Interviewer: How does a small binder cover hydrophobic side chains while also satisfying the polar groups among them? That is the problem at this site on the PsbP protein from Flavobacteriaceae.

The target sequence is: MNFKITILTLLITFHCFAQDNWQTYTKDNYTIDYPSDWTYSNQKPQPTIQFVLKASPNSAKNDQFQENINLNLEFLKQDKINLDSYINTTIKQILSQVNDAQIIENKLIKSNDLDAKLFVWSGSFGNGIVLKFRQLVFIKNKTAYVLTLTCTETDYESYINIGNKIFNSFKFKN

The starting 64-residue minibinder is: MSREEKIKMFKEMMEEFEEKQKEFDEEYPEENDDDDDDFPRVYLLPTQIAVAFENLFGDDDEEE

Folding the sequences together gives this model.
């Protein structure tokens, strides 16, 4: 009787049943879920970034860019800034500052019982690098919550479905 | 691409972006912002650019 072979067979079977194996990132006021093959990073490239979730390198693409989702919080001290003005100001910045900028989607949806903008744009960043950004933006308590999926343009379509699942898992805590 | 070439490319991209940010600030004066210097503008774009470029180089620690 080979105990190691039995354990290995059981582990393989367990992995098949747990193919939706996801993890939860938990903060005091929200949670978000992500697939176990994505990597949580506690490095904060900017002070207002709360987390970065990094995908595995895309095997159909050179490993120069790792697709990721981040959450940014931006406190909106000016009362006249609302969801529309926040996005409209951002559009002006993109069109003025980013080479080959394109605004691809800008539509109102519901998320967490709040009005949210689904905002998609792309641009060129030198050396043939074209990035495409899918952002879900909503405001609560004078704070803009900005979830951003960042991809190369080539790989963007393959990340939309998983990106939406991660975005839709975001929940405020009571 | 070598690590040194990635760092040079990142530095040049950030310098170009900062220069364009100055041009934007000159073109779009804040006529409707009376008194709130604490939040002079929206920071979504510069924050996301910084994150994007870190992911080009963030898998190397600091060597090379």
């Amino acid at each position: 009787m080979n105990f190691k072979i039995t354990i290995l067979t059981l582990l393989i079977t367990f992995h098949c049943f747990a193919q939706d194996n996801w993890q939860t990132y938990t903060k005091d006021n929200y949670t978000i879920d992500y697939p176990s093959d994505w990597t949580y990073s506690n490095q904060k490239p900017q002070p207002t970034i709360q987390f970065v979730l990094k995908a595995s390198p895309n095997s159909a693409k050179n490993d120069q860019f790792q697709e990721n989702i981040n959450l940014n919080l931006e406190f909106l001290k000016q009362d006249k800034i609302n969801l529309d003005s926040y996005i409209n100001t951002t559009i002006k910045q993109i069109l003025s500052q980013v080479n080959d900028a394109q605004i691809i989607e800008n539509k109102l949806i519901k998320s967490n019982d709040l009005d949210a903008k689904l905002f998609v744009w792309s641009g060129s960043f030198g050396n043939g690098i074209v990035l495409k950004f899918r952002q879900l933006v909503f405001i609560k308590n004078k704070t803009a919550y900005v979830l951003t999926l960042t991809c190369t343009e080539t790989d963007y379509e393959s990340y939309i479905n998983i990106g939406n699942k991660i975005f839709n898992s975001f929940k405020f805590k009571n | 691409m070598s690590r040194e070439e990635k760092i040079k490319m990142f530095k040049e991209m950030m310098e170009e972006f900062e220069e364009k940010q100055k041009e934007f600030d000159e073109e779009y004066p804040e006529e409707n912002d009376d008194d709130d210097d604490d939040f002079p503008r929206v920071y979504l774009l510069p924050t996301q650019i910084a994150v994007a470029f870190e992911n080009l180089f963030g898998d190397d620690d600091e060597e090379e």

Designer: Its two helices and connecting loop have to do both jobs. Every structure and effect described here is computed rather than measured.

Interviewer: Does the binder candidate Q21R+D36E hold the target more firmly than the starting design?

Designer: Yes, more firmly in the prediction, so it becomes the parent sequence. In helix 1, R21 rests against target Q97, to which Q21 hydrogen-bonds. Loop position 36 loses a faint contact with target K77. The pose shifts, bringing binder E30, F39 and P40 onto target Q78, K92 and I81, respectively. Neither change can be credited alone.

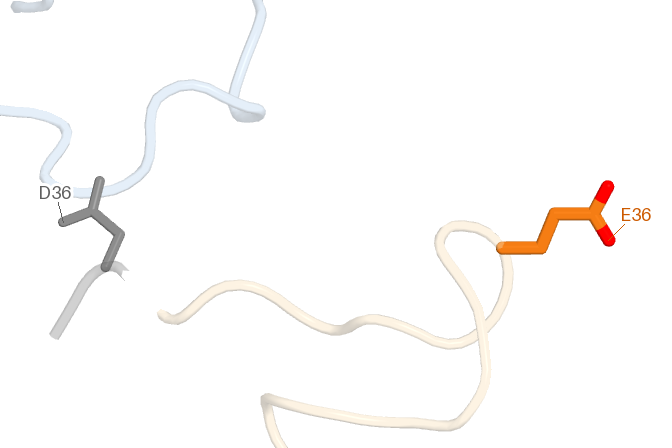
D36E, with the old binder overlaid on the new pose, shows the old side chain in gray and the new in orange; target residues, blue elsewhere, are too distant to draw. The close-ups each come from a single predicted structure, whose polar contacts are dashed; a bond that most other predictions lack is treated as absent in the text.

Interviewer: Is V51Y worth pursuing?

Designer: No, it is predicted to bind far worse. V51 in helix 2 sits against target P45 and I49, and the tyrosine candidate has no reliable pose. The ring may be too bulky there.

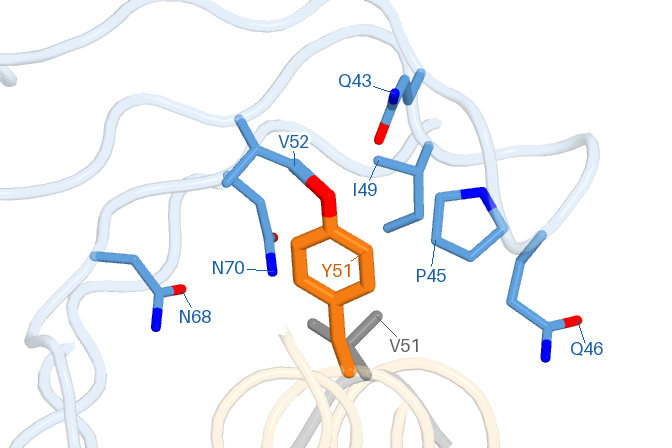
V51Y is shown near target P45, Q46 and I49.

Interviewer: Is binding diminished by K20R?

Designer: Yes, predicted binding is diminished. K20 in helix 1 lies along target Q97 and hydrogen-bonds to target N99. Arginine keeps the charge but leaves the placement uncertain, so the shape of the tip may matter.

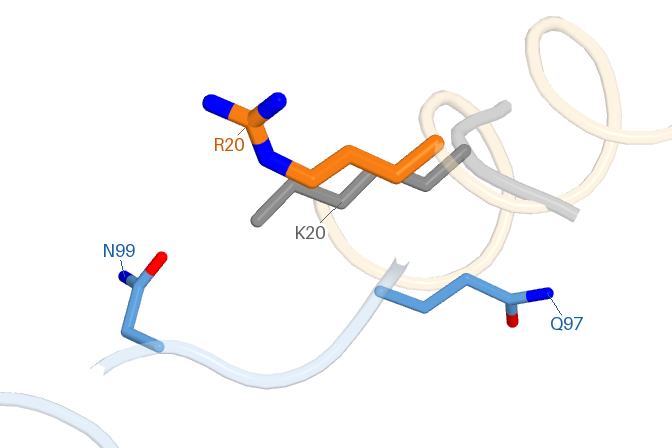
K20R appears with target Q97 and N99.

Interviewer: Would swapping the parent sequence for V51N improve our hit?

Designer: No, a large predicted setback, with no dependable pose. Asparagine is near valine in size but polar, which probably suits the hydrocarbon surface of target P45 and I49 poorly.

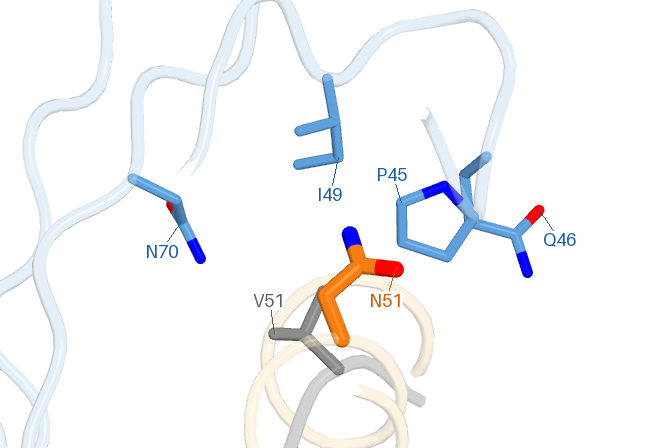
V51N is shown beside target P45, I49 and N70.

Interviewer: Would L45I leave binding unaffected?

Designer: No, modelled binding drops sharply. L45 in helix 2 nestles among target Q93, I94, Q97, V98 and W121, whereas the isoleucine candidate cannot be placed confidently. Branching nearer the backbone may spoil that fit.

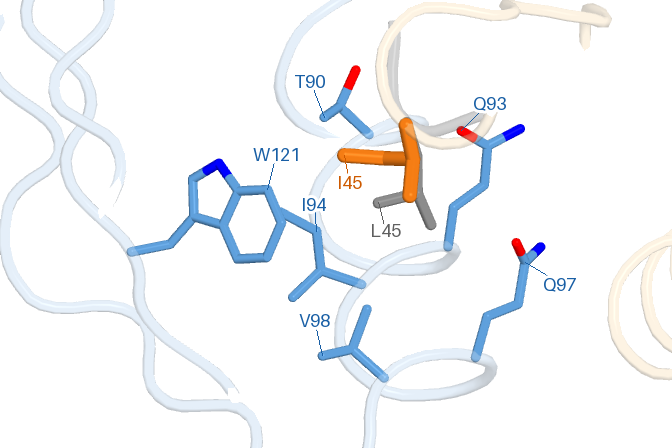
L45I appears among target I94, Q97, V98 and W121.

Interviewer: Does A50V leave affinity intact?

Designer: No, predicted affinity falls steeply. A50 in helix 2 touches target Q46, and with valine the pose is uncertain. The extra methyl groups may crowd that spot, and valine also favors helices less.

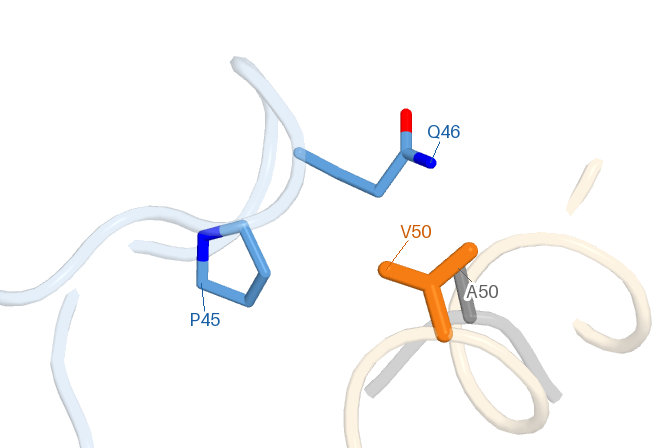
A50V is shown with target P45 and Q46.

Interviewer: I'm curious whether F53Q grips more firmly than the parent sequence.

Designer: No, much less firmly in the prediction, with no trustworthy placement. F53 in helix 2 leans on target F125, and glutamine probably cannot replace that aromatic contact.

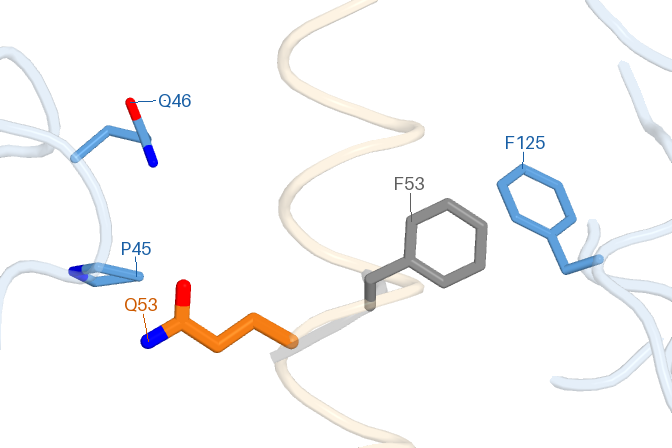
F53Q is overlaid on the earlier pose near target P45, Q46 and F125.

Interviewer: Is R41N a candidate to pursue?

Designer: No, computed binding is far worse and the pose is unresolved. Loop residue R41 only grazes target E74, so its contacts do not explain a loss this large.

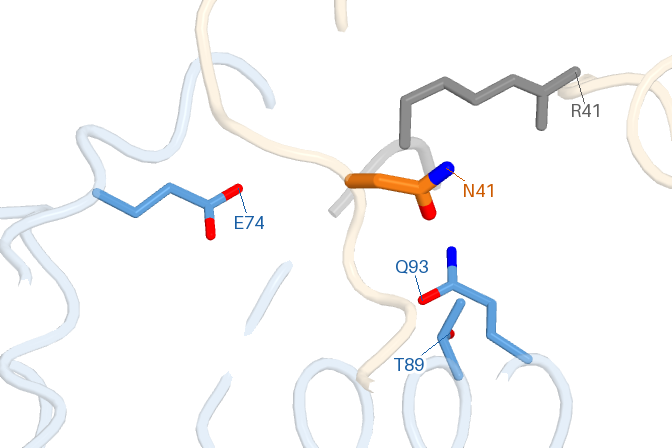
R41N is overlaid on the earlier pose with target E74, T89 and Q93.

Interviewer: Does V42L diminish binding?

Designer: Yes, predicted binding weakens. Loop residue V42 contacts target Y86 and T89 while its backbone hydrogen-bonds to target Q93. Leucine gives no reliable pose; its extra length might displace that backbone.

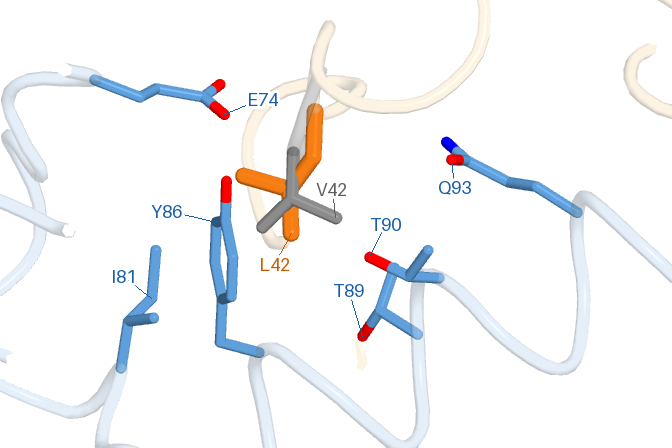
V42L appears beside target Y86, T89 and Q93.

Interviewer: Would F24L improve on the parent sequence?

Designer: No, it is a major predicted setback. F24 in helix 1 lies across target K92, Q93 and S96. With leucine the arrangement is uncertain, perhaps because this stretch of target helix needs a broad, flat partner.

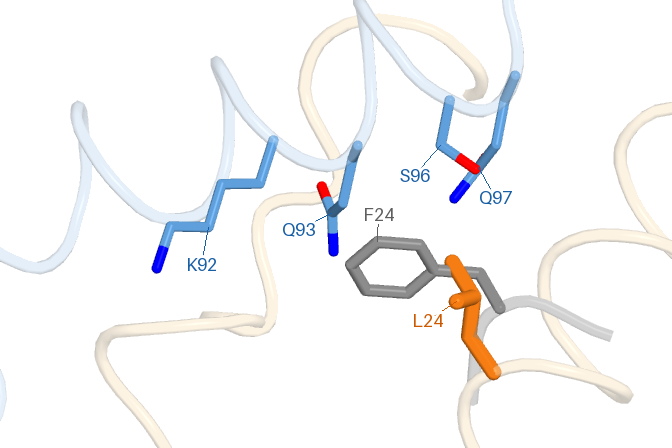
F24L is overlaid on the earlier pose by target K92, Q93 and S96.

Interviewer: Is it true that M9S+F57K leaves binding unaffected?

Designer: No, binding is expected to drop. M9 in helix 1 touches target N127, while serine has no steady partner. F57 in helix 2 brushes target F125, N127 and I129; lysine instead meets target D63 through Q66, with a backbone hydrogen bond to target Q64. Other helix 2 contacts form, but binder E30 loses its bond to target Q78. Either change could be responsible.

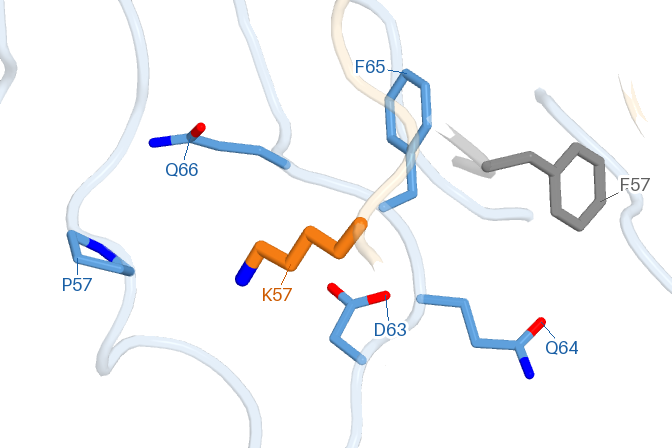
F57K is shown near target D63 through Q66, with the old binder overlaid.

Interviewer: Does affinity stay the same with F53Y?

Designer: No, predicted affinity increases, and this becomes the parent sequence. Tyrosine keeps the ring against target F125, which binder A52 and L56 now also touch, although binder M9 and M13 lose their contacts. Together with F53Q, this suggests that the ring matters and a polar tip is acceptable.

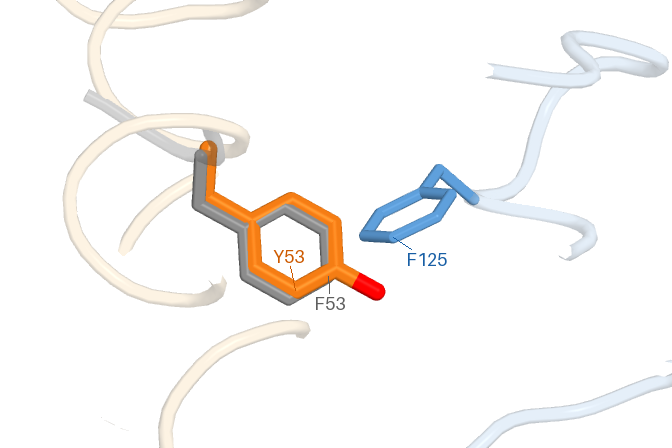
F53Y appears beside target F125.

Interviewer: Does F24Y+V42P hold the target more firmly?

Designer: No, far less firmly as modelled, with no dependable pose. In the parent sequence, F24 covers target K92, Q93, S96 and Q97, and V42 makes its backbone bond to target Q93. Proline restricts the backbone and lacks an amide hydrogen, while tyrosine adds a hydroxyl to accommodate. Their effects cannot be separated here.

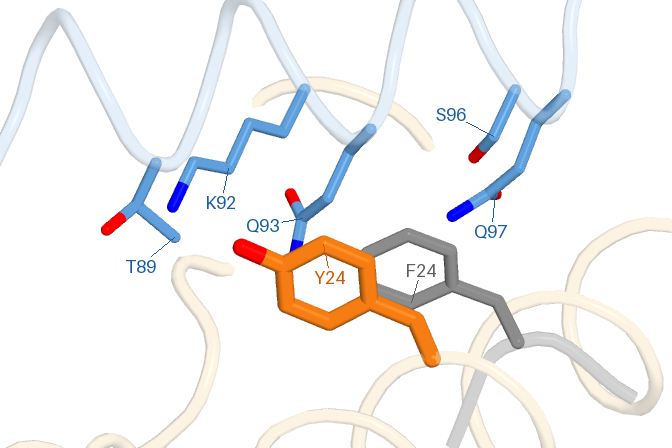
F24Y is shown with target K92, Q93, S96 and Q97.

Interviewer: Is F57Y worth pursuing?

Designer: Yes, it is predicted to bind better and joins the parent sequence. F57 only skims target N127, whereas tyrosine hydrogen-bonds to the backbone of target F125 and G126. That anchoring plausibly outweighs a lost contact between binder F39 and target T89.

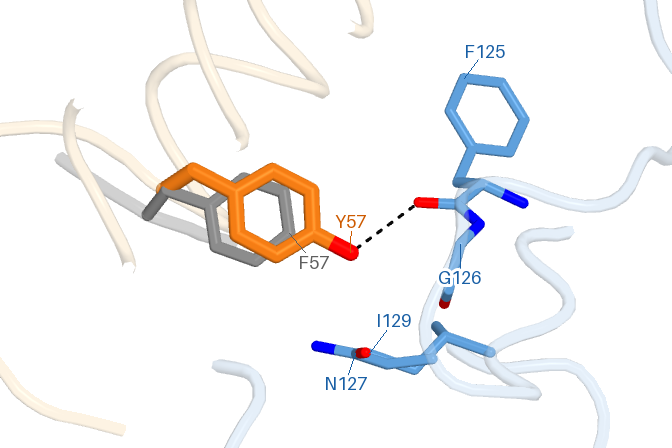
F57Y appears near target F125, G126 and N127.

Interviewer: Is binding diminished with F39A?

Designer: Yes, greatly, in the prediction. Loop residue F39 rests on target K92, while alanine barely reaches target K77 and Q78. Binder E30 and P40 lose contacts too, and binder D38 loses its salt bridge to target K80. The ring may brace the whole loop.

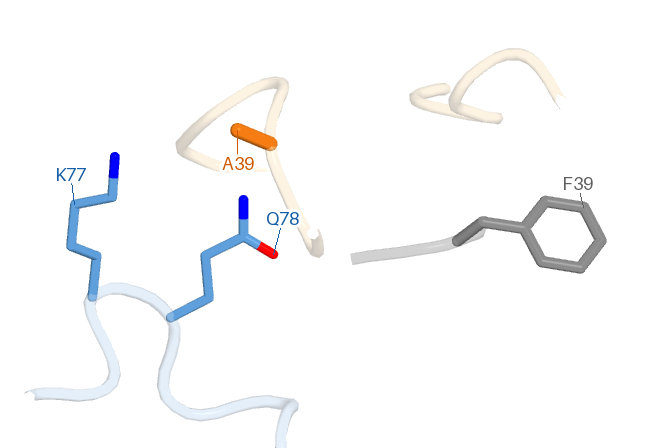
F39A is shown near target K77 and Q78, with the old binder overlaid.

Interviewer: Would switching to L44P improve our hit?

Designer: No, a severe computed setback, with no credible placement. L44 in helix 2 fits against target Y86, T90, Q135 and V146, and its backbone hydrogen-bonds to target E74. Proline likely compromises both the packing and that bond.

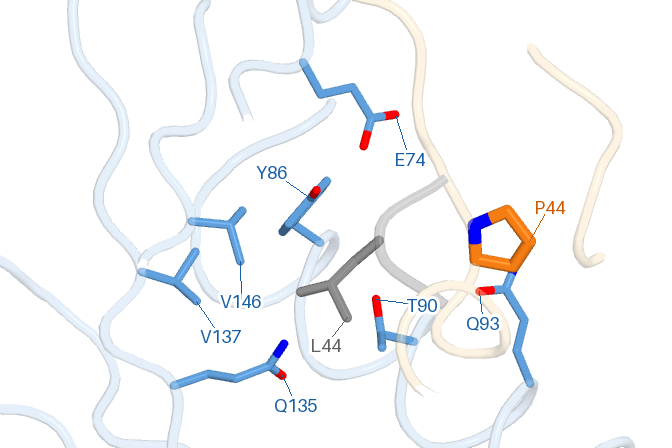
L44P is overlaid on the earlier pose among target E74, Y86, T90 and V146.

Interviewer: Would V51Y leave binding unaffected in the present parent sequence?

Designer: No, predicted binding drops. This time tyrosine has a defined pose, keeping valine's contacts with target P45 and I49 and adding target V52. But binder L44 moves off target Y86 and T90 toward target T48, N72 and E74, and binder E30 loses its hydrogen bond. Fitting the ring seems to unseat other anchors.

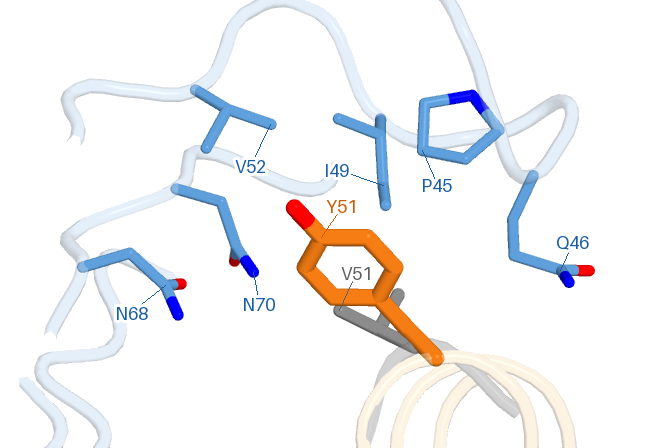
V51Y appears with target P45, I49 and V52.

Interviewer: Does V42F leave affinity intact?

Designer: No, modelled affinity drops a long way. Phenylalanine gives up valine's contacts with target Y86, T89 and Q93 and merely grazes target E74. Binder E30 and P40 also lose contacts. As with leucine, size is the likely problem.

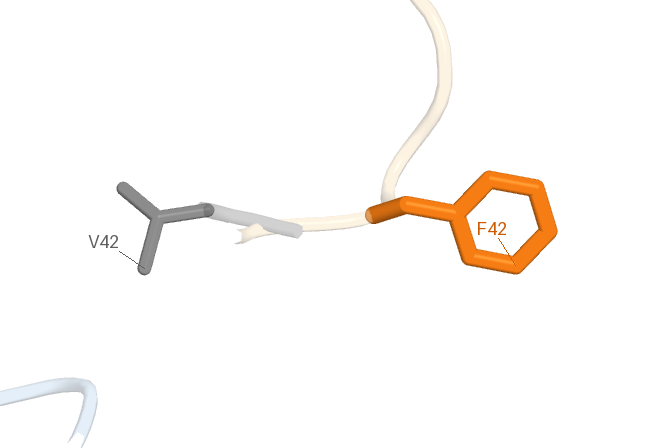
V42F is shown with the old binder overlaid and no target residue close enough to draw.

Interviewer: Does A52K leave the target more firmly bound?

Designer: No, much less firmly by prediction, and the pose is uncertain. A52 in helix 2 tucks against target F125 and F133, where a long, charged side chain probably lacks both room and a polar partner.

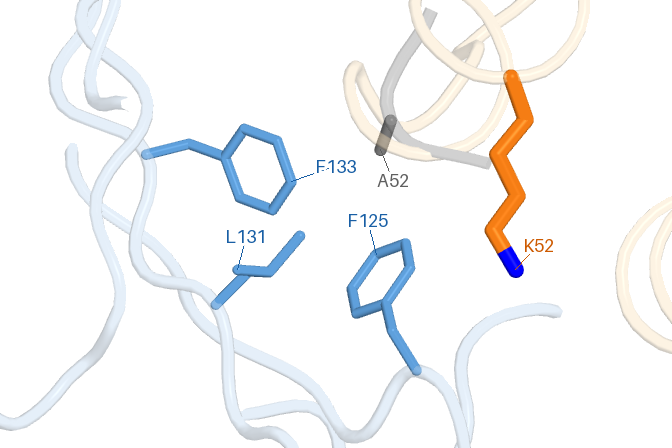
A52K is overlaid on the earlier pose near target F125, L131 and F133.

Interviewer: Which design is best overall?

Designer: The one carrying Q21R+D36E+F53Y+F57Y. It is predicted to bind far better than the start, with a confidently modelled interface.

Its sequence is: MSREEKIKMFKEMMEEFEEKRKEFDEEYPEENDDDEDDFPRVYLLPTQIAVAYENLYGDDDEEE

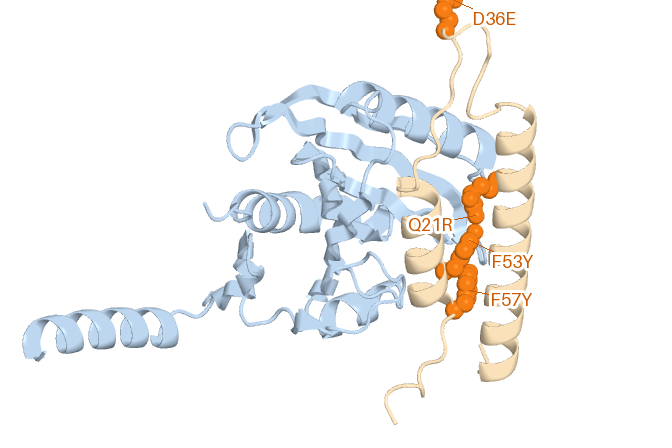
The whole final complex shows the target in pale blue, the binder in pale orange and the changed side chains as orange spheres.

Interviewer: What does this target want from a binder?

Designer: The predictions favor a closely fitted hydrophobic face on helix 2: leucines at 44 and 45, alanines at 50 and 52, and valine at 51. They favor tyrosine at 53 to cover target F125, and at 57 to hydrogen-bond to the neighboring target backbone. In helix 1, they favor K20 and F24 around target Q97, with R21 supported only in combination with E36. In the loop, they favor aromatic F39, compact V42 and, for unclear reasons, R41.

They argue against added bulk at binder positions 42, 50 and 51, asparagine at 51, lysine at 52, proline at 44, and losing the rings at 24, 39 or 53. Even K20R and L45I weaken predicted binding, so shape appears to matter here as well as chemical class.